# Reading a minibinder interface, swap by swap

A methionine on a helix, flanked by other hydrophobic side chains, is the landmark of this site on an OB domain-containing protein from Heimdallarchaeum. Neighboring strands and loops add aromatic and charged groups. The binder is an 87-residue miniprotein. Every structure and binding effect described here is computed, and none is measured.

Target sequence: MSISNFQKKVAYIEKQIDEISTMGNYCIVGEITKIEDNGFQLSDETGEIKVKVSEGSVYKELEEGNKVRIFGKIESELKIIKSDIIQKLHDLDLNLYRKMRIIEKSLFE

Starting binder: MIRELVKKVIKILKERGYFKKKGKNKIPDFSEEELIDAFEEIFKKWGWSEEFFTEEFLEFGLRLLYRDFLYFLLKNDPEIFRKLIRR

A model of the two together, with the target as the first chain:
């Protein structure tokens, strides 16, 4: 009996937009700057990226200015990410959150 | 039930050493109930769910959740947060 592919692991790497230099699966936090037909533009302090949204997303509840965390895959163009999961981060202060990422790194090192 | 999931996840965080002193106290002076309440609020507000704690995703999910908890502390209890990071 062959072992079926039960569920592939998806390993996301957390990155700032300007840190993305290769194809892969990434976790990005940012602010929505423009709503488009099939997704939205996302900005953090380091750059911008286009997020493509598939069917079944919470996409329709999103507006410009909303803060989100995106888990997705970059396959062909470094400035386009296909979302797998979108978390709406209510009341997130992006500057404070970025400071927290830096502090969290120092706590584990 | 979110609260039951939260309790389970907190237990795993404790087992993985996120709240353990590594020579120093790395956790705020919270009661067990206060800790559960904080994580429950984070789960509800930011859409954390069981999906983030599958075996394959667990380590990434726990670290990301712990950072969300640190952010929560900084925003809501900054004096407690400062004591934690000053160590």
């Amino acid at each position: 009996m062959s072992i079926s592919n039960f569920q592939k692991k998806v390993a996301y790497i957390e990155k700032q937009i300007d840190e993305i230099s290769t194809m892969g699966n990434y976790c990005i936090v940012g602010e929505i700057t423009k709503i488009e037909d099939n997704g939205f533009q996302l900005s953090d302090e380091t750059g911008e990226i286009k997020v493509k949204v598939s069917e079944g997303s919470v996409y329709k509840e999103l507006e410009e200015g909303n803060k989100v965390r995106i888990f997705g895959k970059i396959e062909s163009e470094l400035k386009i990410i296909k979302s797998d999961i979108i978390q709406k981060l209510h009341d997130l202060d992006l500057n404070l959150y970025r400071k927290m990422r830096i502090i969290e790194k120092s706590l584990f090192e | 039930m979110i609260r039951e999931l939260v309790k389970k996840v907190i237990k795993i965080l404790k087992e993985r050493g996120y709240f353990k002193k590594k020579g120093k106290n790395k956790i705020p002076d919270f009661s067990e109930e206060e800790l559960i309440d904080a994580f429950e609020e984070i789960f509800k507000k930011w859409g954390w769910s069981e999906e983030f704690f599958t075996e394959e995703f667990l380590e990434f999910g726990l670290r990301l959740l712990y950072r969300d908890f640190l952010y929560f502390l900084l925003k809501n209890d900054p004096e407690i947060f400062r004591k934690l990071i000053r160590r």

The binder's third helix runs across the target's F71, R69 and M100, while its second helix meets the target loop around H90. Each candidate is made from the parent, meaning the best design so far, and compared with it. Swaps always refer to the binder.

## 1. W48Y

What does the loop swap W48Y do?

Prediction: The candidate is predicted to bind about as tightly as the parent. Tryptophan only grazes the target's R69 and Q87, whereas tyrosine hydrogen-bonds to R69 and rests against Q87. These added contacts bring no clear benefit, so the parent stays.

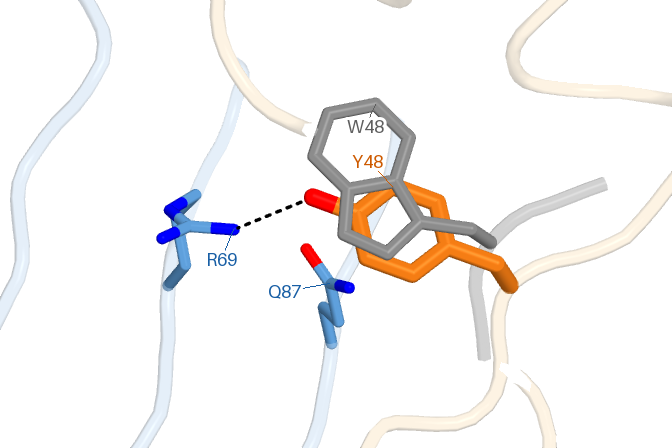
W48Y beside target R69 and Q87, with the old side chain gray, the new one orange and target residues blue. Dashes in these pictures mark polar contacts in a single prediction; the text counts only contacts that most of the models share.

## 2. W46L and K75M

What follows from W46L in helix 2 with K75M in helix 3?

Prediction: This pair is predicted to bind much more weakly, and is dropped. Leucine still touches target L89 but loses tryptophan's packing on L92 and the hydrogen bonds to Q87 and H90. Methionine gives up lysine's hydrogen bond to the target's D91 backbone. Either swap could be responsible.

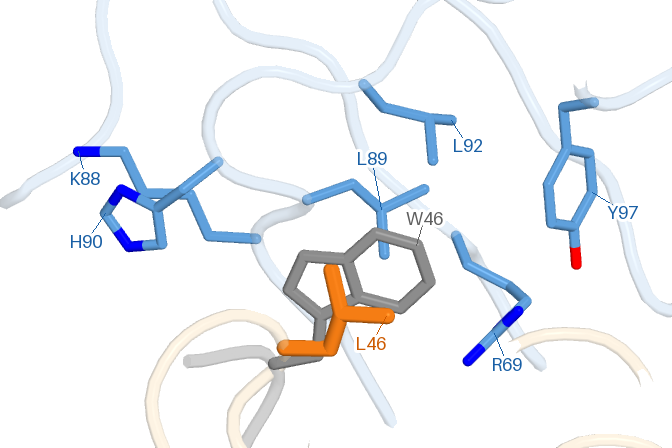
W46L among target L89, H90 and L92.

## 3. D68E and F81V

How does D68E in helix 3 fare alongside F81V in helix 4?

Prediction: Weaker binding is predicted, and the parent stands. Glutamate preserves the salt bridge to target R69, but valine loses phenylalanine's hold on target M100 and I103. That lost packing is a plausible cause, though neither swap is tested alone.

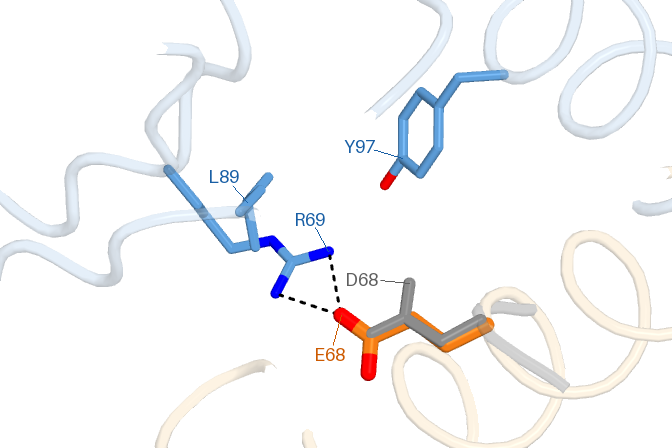
D68E near target R69, L89 and Y97.

## 4. W46F and L70F

What if W46F and L70F put phenylalanines in helices 2 and 3?

Prediction: Modelled binding hardly changes, and neither swap is kept. Unlike leucine, phenylalanine at 46 retains both target L89 and L92, suggesting that an aromatic ring suits this spot, although it cannot make tryptophan's side-chain hydrogen bond. Position 70 extends its reach from target M100 to I103 and L107, while binder R63 loses its salt bridge to target E104. Gains and losses may cancel.

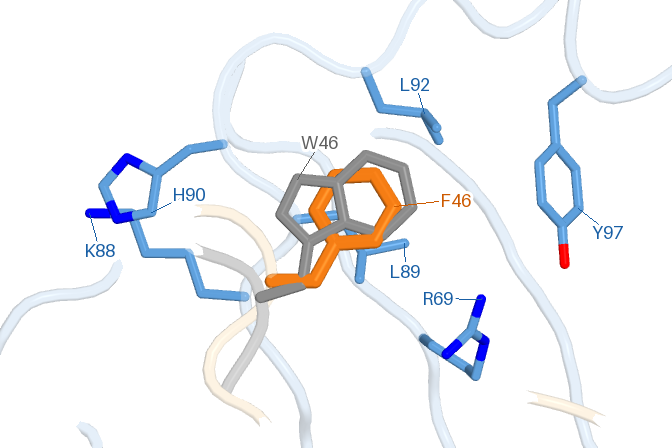
W46F among target L89, H90 and L92.

## 5. E56W

Does the loop swap E56W make a difference?

Prediction: The candidate is expected to bind much like the parent, which remains. Glutamate has no lasting target contact, and tryptophan settles against target F71. The contacts do not explain why this adds so little.

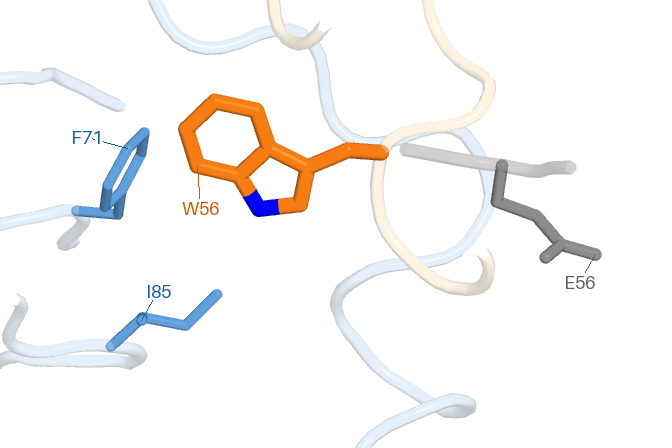
E56W near target F71 and I85, with the old binder laid onto the new pose.

## 6. K26L

What comes of K26L, in another loop?

Prediction: Computed binding stays level, and the swap is left behind. Leucine packs against target L107, which lysine only brushes, but binder R63 loses contact with target F108, perhaps an even trade.

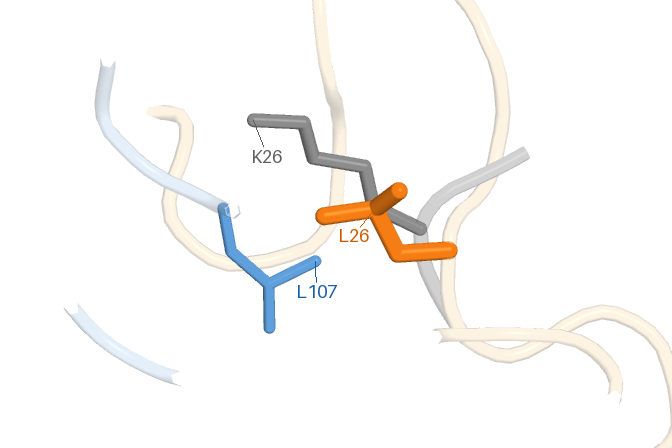
K26L beside target L107.

## 7. Y71E

How does the design respond to Y71E in helix 3?

Prediction: It is predicted to bind far more weakly, so tyrosine stays. The ring lies against target L92, L96 and Y97. Glutamate keeps the hydrogen bond to the target's D93 backbone but packs only on L96. A charged group seems a poor substitute for a ring in this hydrophobic patch.

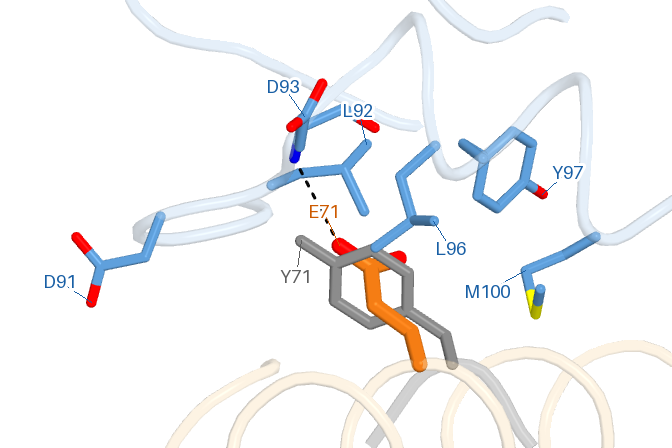
Y71E among target L92, D93, L96 and Y97.

## 8. L70I and Y71S

What about the adjacent swaps L70I and Y71S?

Prediction: Much weaker predicted binding rules this candidate out. Isoleucine touches target M100 as leucine does, but serine loses tyrosine's packing and hydrogen bond, and the binder shifts on the target. Together with Y71E, this points toward the missing ring, without excluding a cost from L70I.

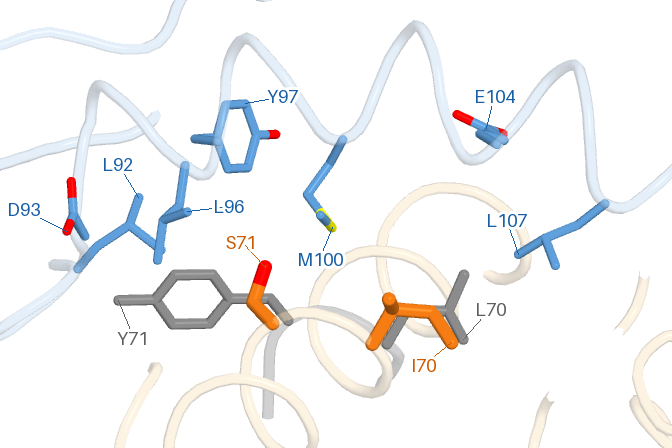
Y71S and L70I near target L92, L96, Y97 and M100.

## 9. R67G and Y71E

What happens when R67G accompanies Y71E in helix 3?

Prediction: The candidate is predicted to bind far more weakly and is discarded. In the parent, R67 forms salt bridges with target E14 and E104 and a hydrogen bond with Y97. Glycine has no side chain to do this. The candidate cannot be placed reliably on the target, and since Y71E is already costly alone, R67G's share is unknown.

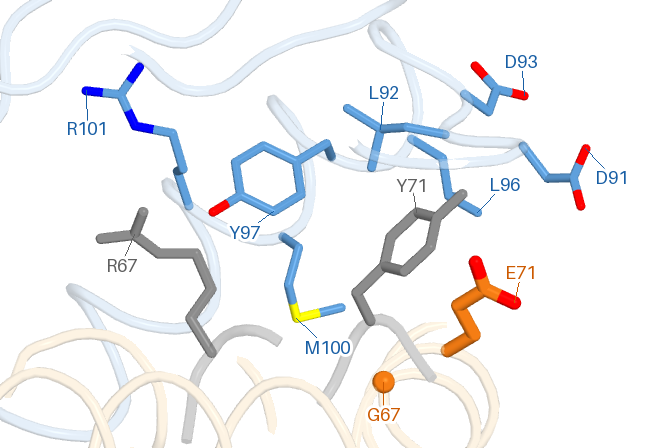
R67G and Y71E laid onto the earlier design's pose, near target L96, Y97, M100 and R101.

## 10. L64F and I85L

Where do L64F in helix 3 and I85L in helix 4 lead?

Prediction: Binding is predicted to be about the same, so the parent continues. Position 64 adds target E14, C27 and R69 to its contact with F71, and binder L85 packs against target I103. However, binder F52 and F57 both lose target F71, so the larger ring may simply displace its neighbors.

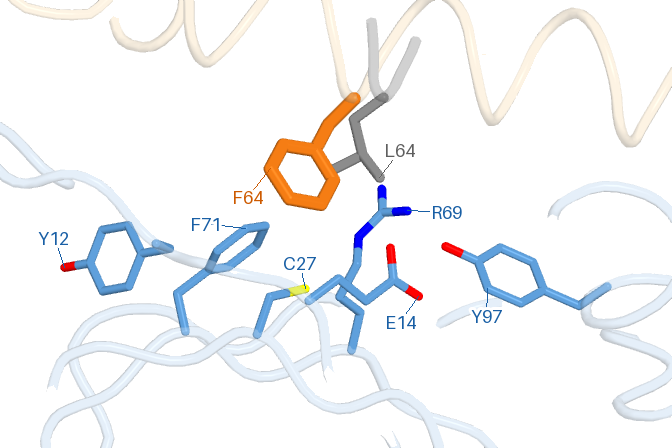
L64F among target E14, C27, R69 and F71.

## 11. W48Y and F60L

What does W48Y do when paired with F60L in helix 3?

Prediction: This candidate is predicted to bind more tightly and becomes the parent. Binder Y48 again hydrogen-bonds to target R69. Leucine at 60 keeps target Y12 and F71 but leaves C27, while binder E51 and F57 gain contact with target I85. Since W48Y alone changes little, the gain probably comes from F60L or the combination, perhaps because a smaller side chain lets the nearby loop settle.

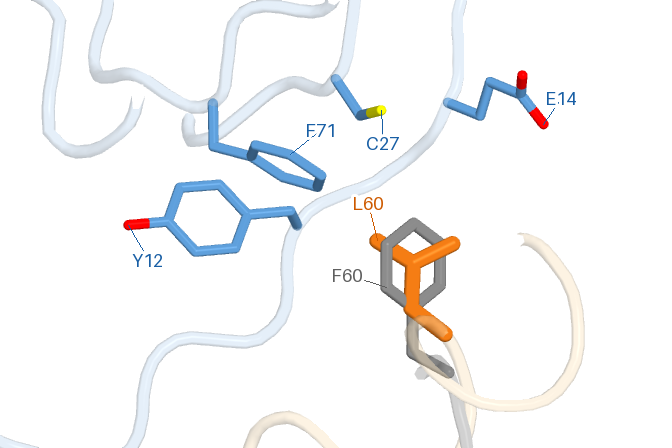
F60L beside target Y12, C27 and F71.

## 12. L74E

What is the effect of L74E, which adds a charge to helix 3?

Prediction: Little changes in predicted binding, and leucine is retained. Both side chains lie against target L96 and M100. Glutamate may pack with its carbon stem while leaving its charge in water.

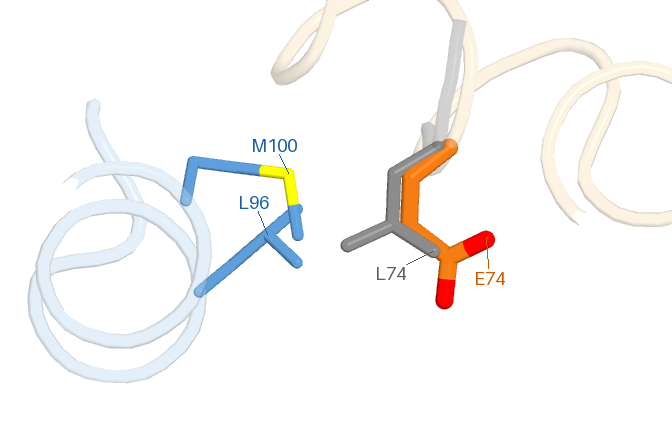
L74E beside target L96 and M100.

## 13. F57N

How does the loop swap F57N turn out?

Prediction: Tighter binding is predicted, making this the new parent. Phenylalanine's packing on target Y12, F71 and I85 gives way to a hydrogen bond from asparagine to the Y12 backbone. Binder L60 also loses target F71. A small polar partner for that backbone may suit this spot better than hydrophobic bulk.

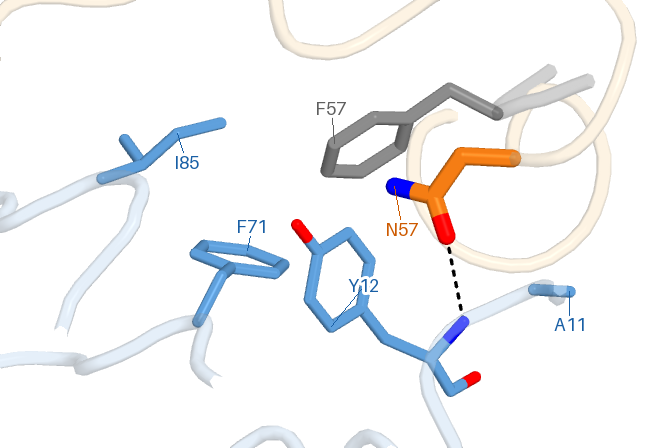
F57N near target A11, Y12, F71 and I85.

## 14. L74E

What does L74E do in a parent carrying F57N?

Prediction: Once more, the candidate is expected to bind about as tightly, and is not adopted. Position 74 keeps target L96 and M100. Binder R67 picks up contact with target M100 as binder L70 loses it, suggesting a reshuffle with little net effect.

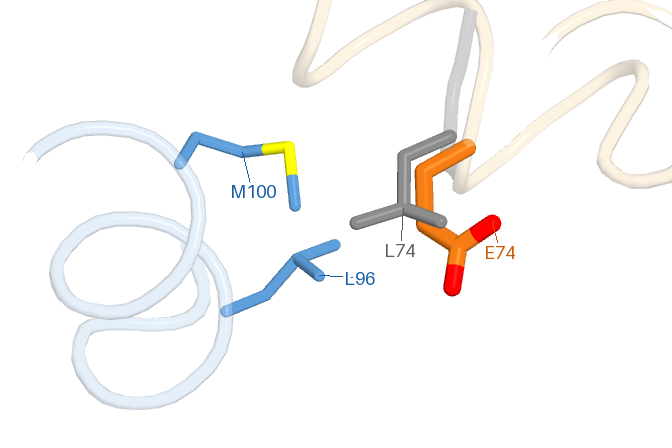
L74E next to target L96 and M100.

## 15. K26W

What if K26W places a large ring in the loop?

Prediction: Predicted binding is essentially unchanged, and lysine stays. It only skims target L107 and F108, and tryptophan finds no stable contact. As with K26L, the position appears peripheral.

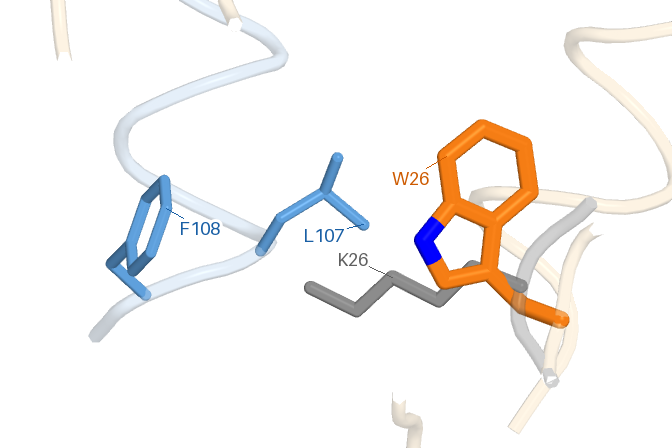
K26W with target L107 and F108.

## 16. L84V

Does L84V in helix 4 matter?

Prediction: The candidate and parent are predicted to bind similarly, so the parent is kept. Leucine only brushes target L107 and valine makes no steady contact, so there is probably little to lose.

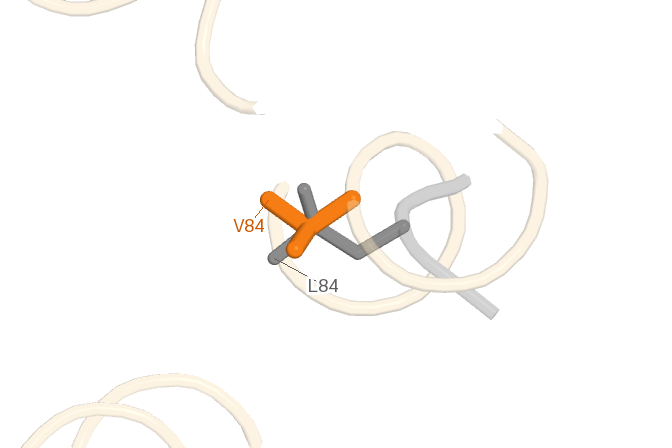
L84V, with no target residue close enough to be drawn.

## What this target wants

The best design is candidate 13, carrying W48Y, F57N and F60L. It is predicted to bind much more tightly than the starting binder, with a confidently modelled interface.

Final binder: MIRELVKKVIKILKERGYFKKKGKNKIPDFSEEELIDAFEEIFKKWGYSEEFFTEENLELGLRLLYRDFLYFLLKNDPEIFRKLIRR

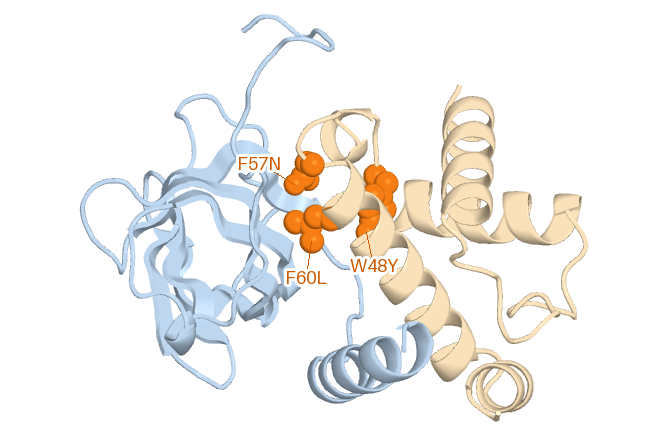
The final complex, with the target pale blue, the binder pale orange and the side chains changed by W48Y, F57N and F60L as orange spheres.

The predictions favor aromatic anchors on the target's hydrophobic patches. The clearest is binder Y71, against target L92, L96, Y97 and M100. Paired swaps also suggest keeping a ring at binder 46, against target L89 and L92, and at binder 81, against target M100 and I103.

Binder R63 and R67 pair with target E104, R67 also with target E14, and binder D68 with target R69. These complementary charges persist in the best design, though their separate contributions are untested. Near target Y12, the predictions prefer smaller binder side chains: leucine at 60, tested together with tyrosine at 48, and a hydrogen-bonding asparagine at 57.

They argue against small or acidic residues at binder 71 and caution against trading the other anchor rings for aliphatic side chains. Extra hydrophobic bulk at binder 26, 56, 64 or 70 brings no clear predicted gain in the candidates tried, so more contact alone is a poor guide.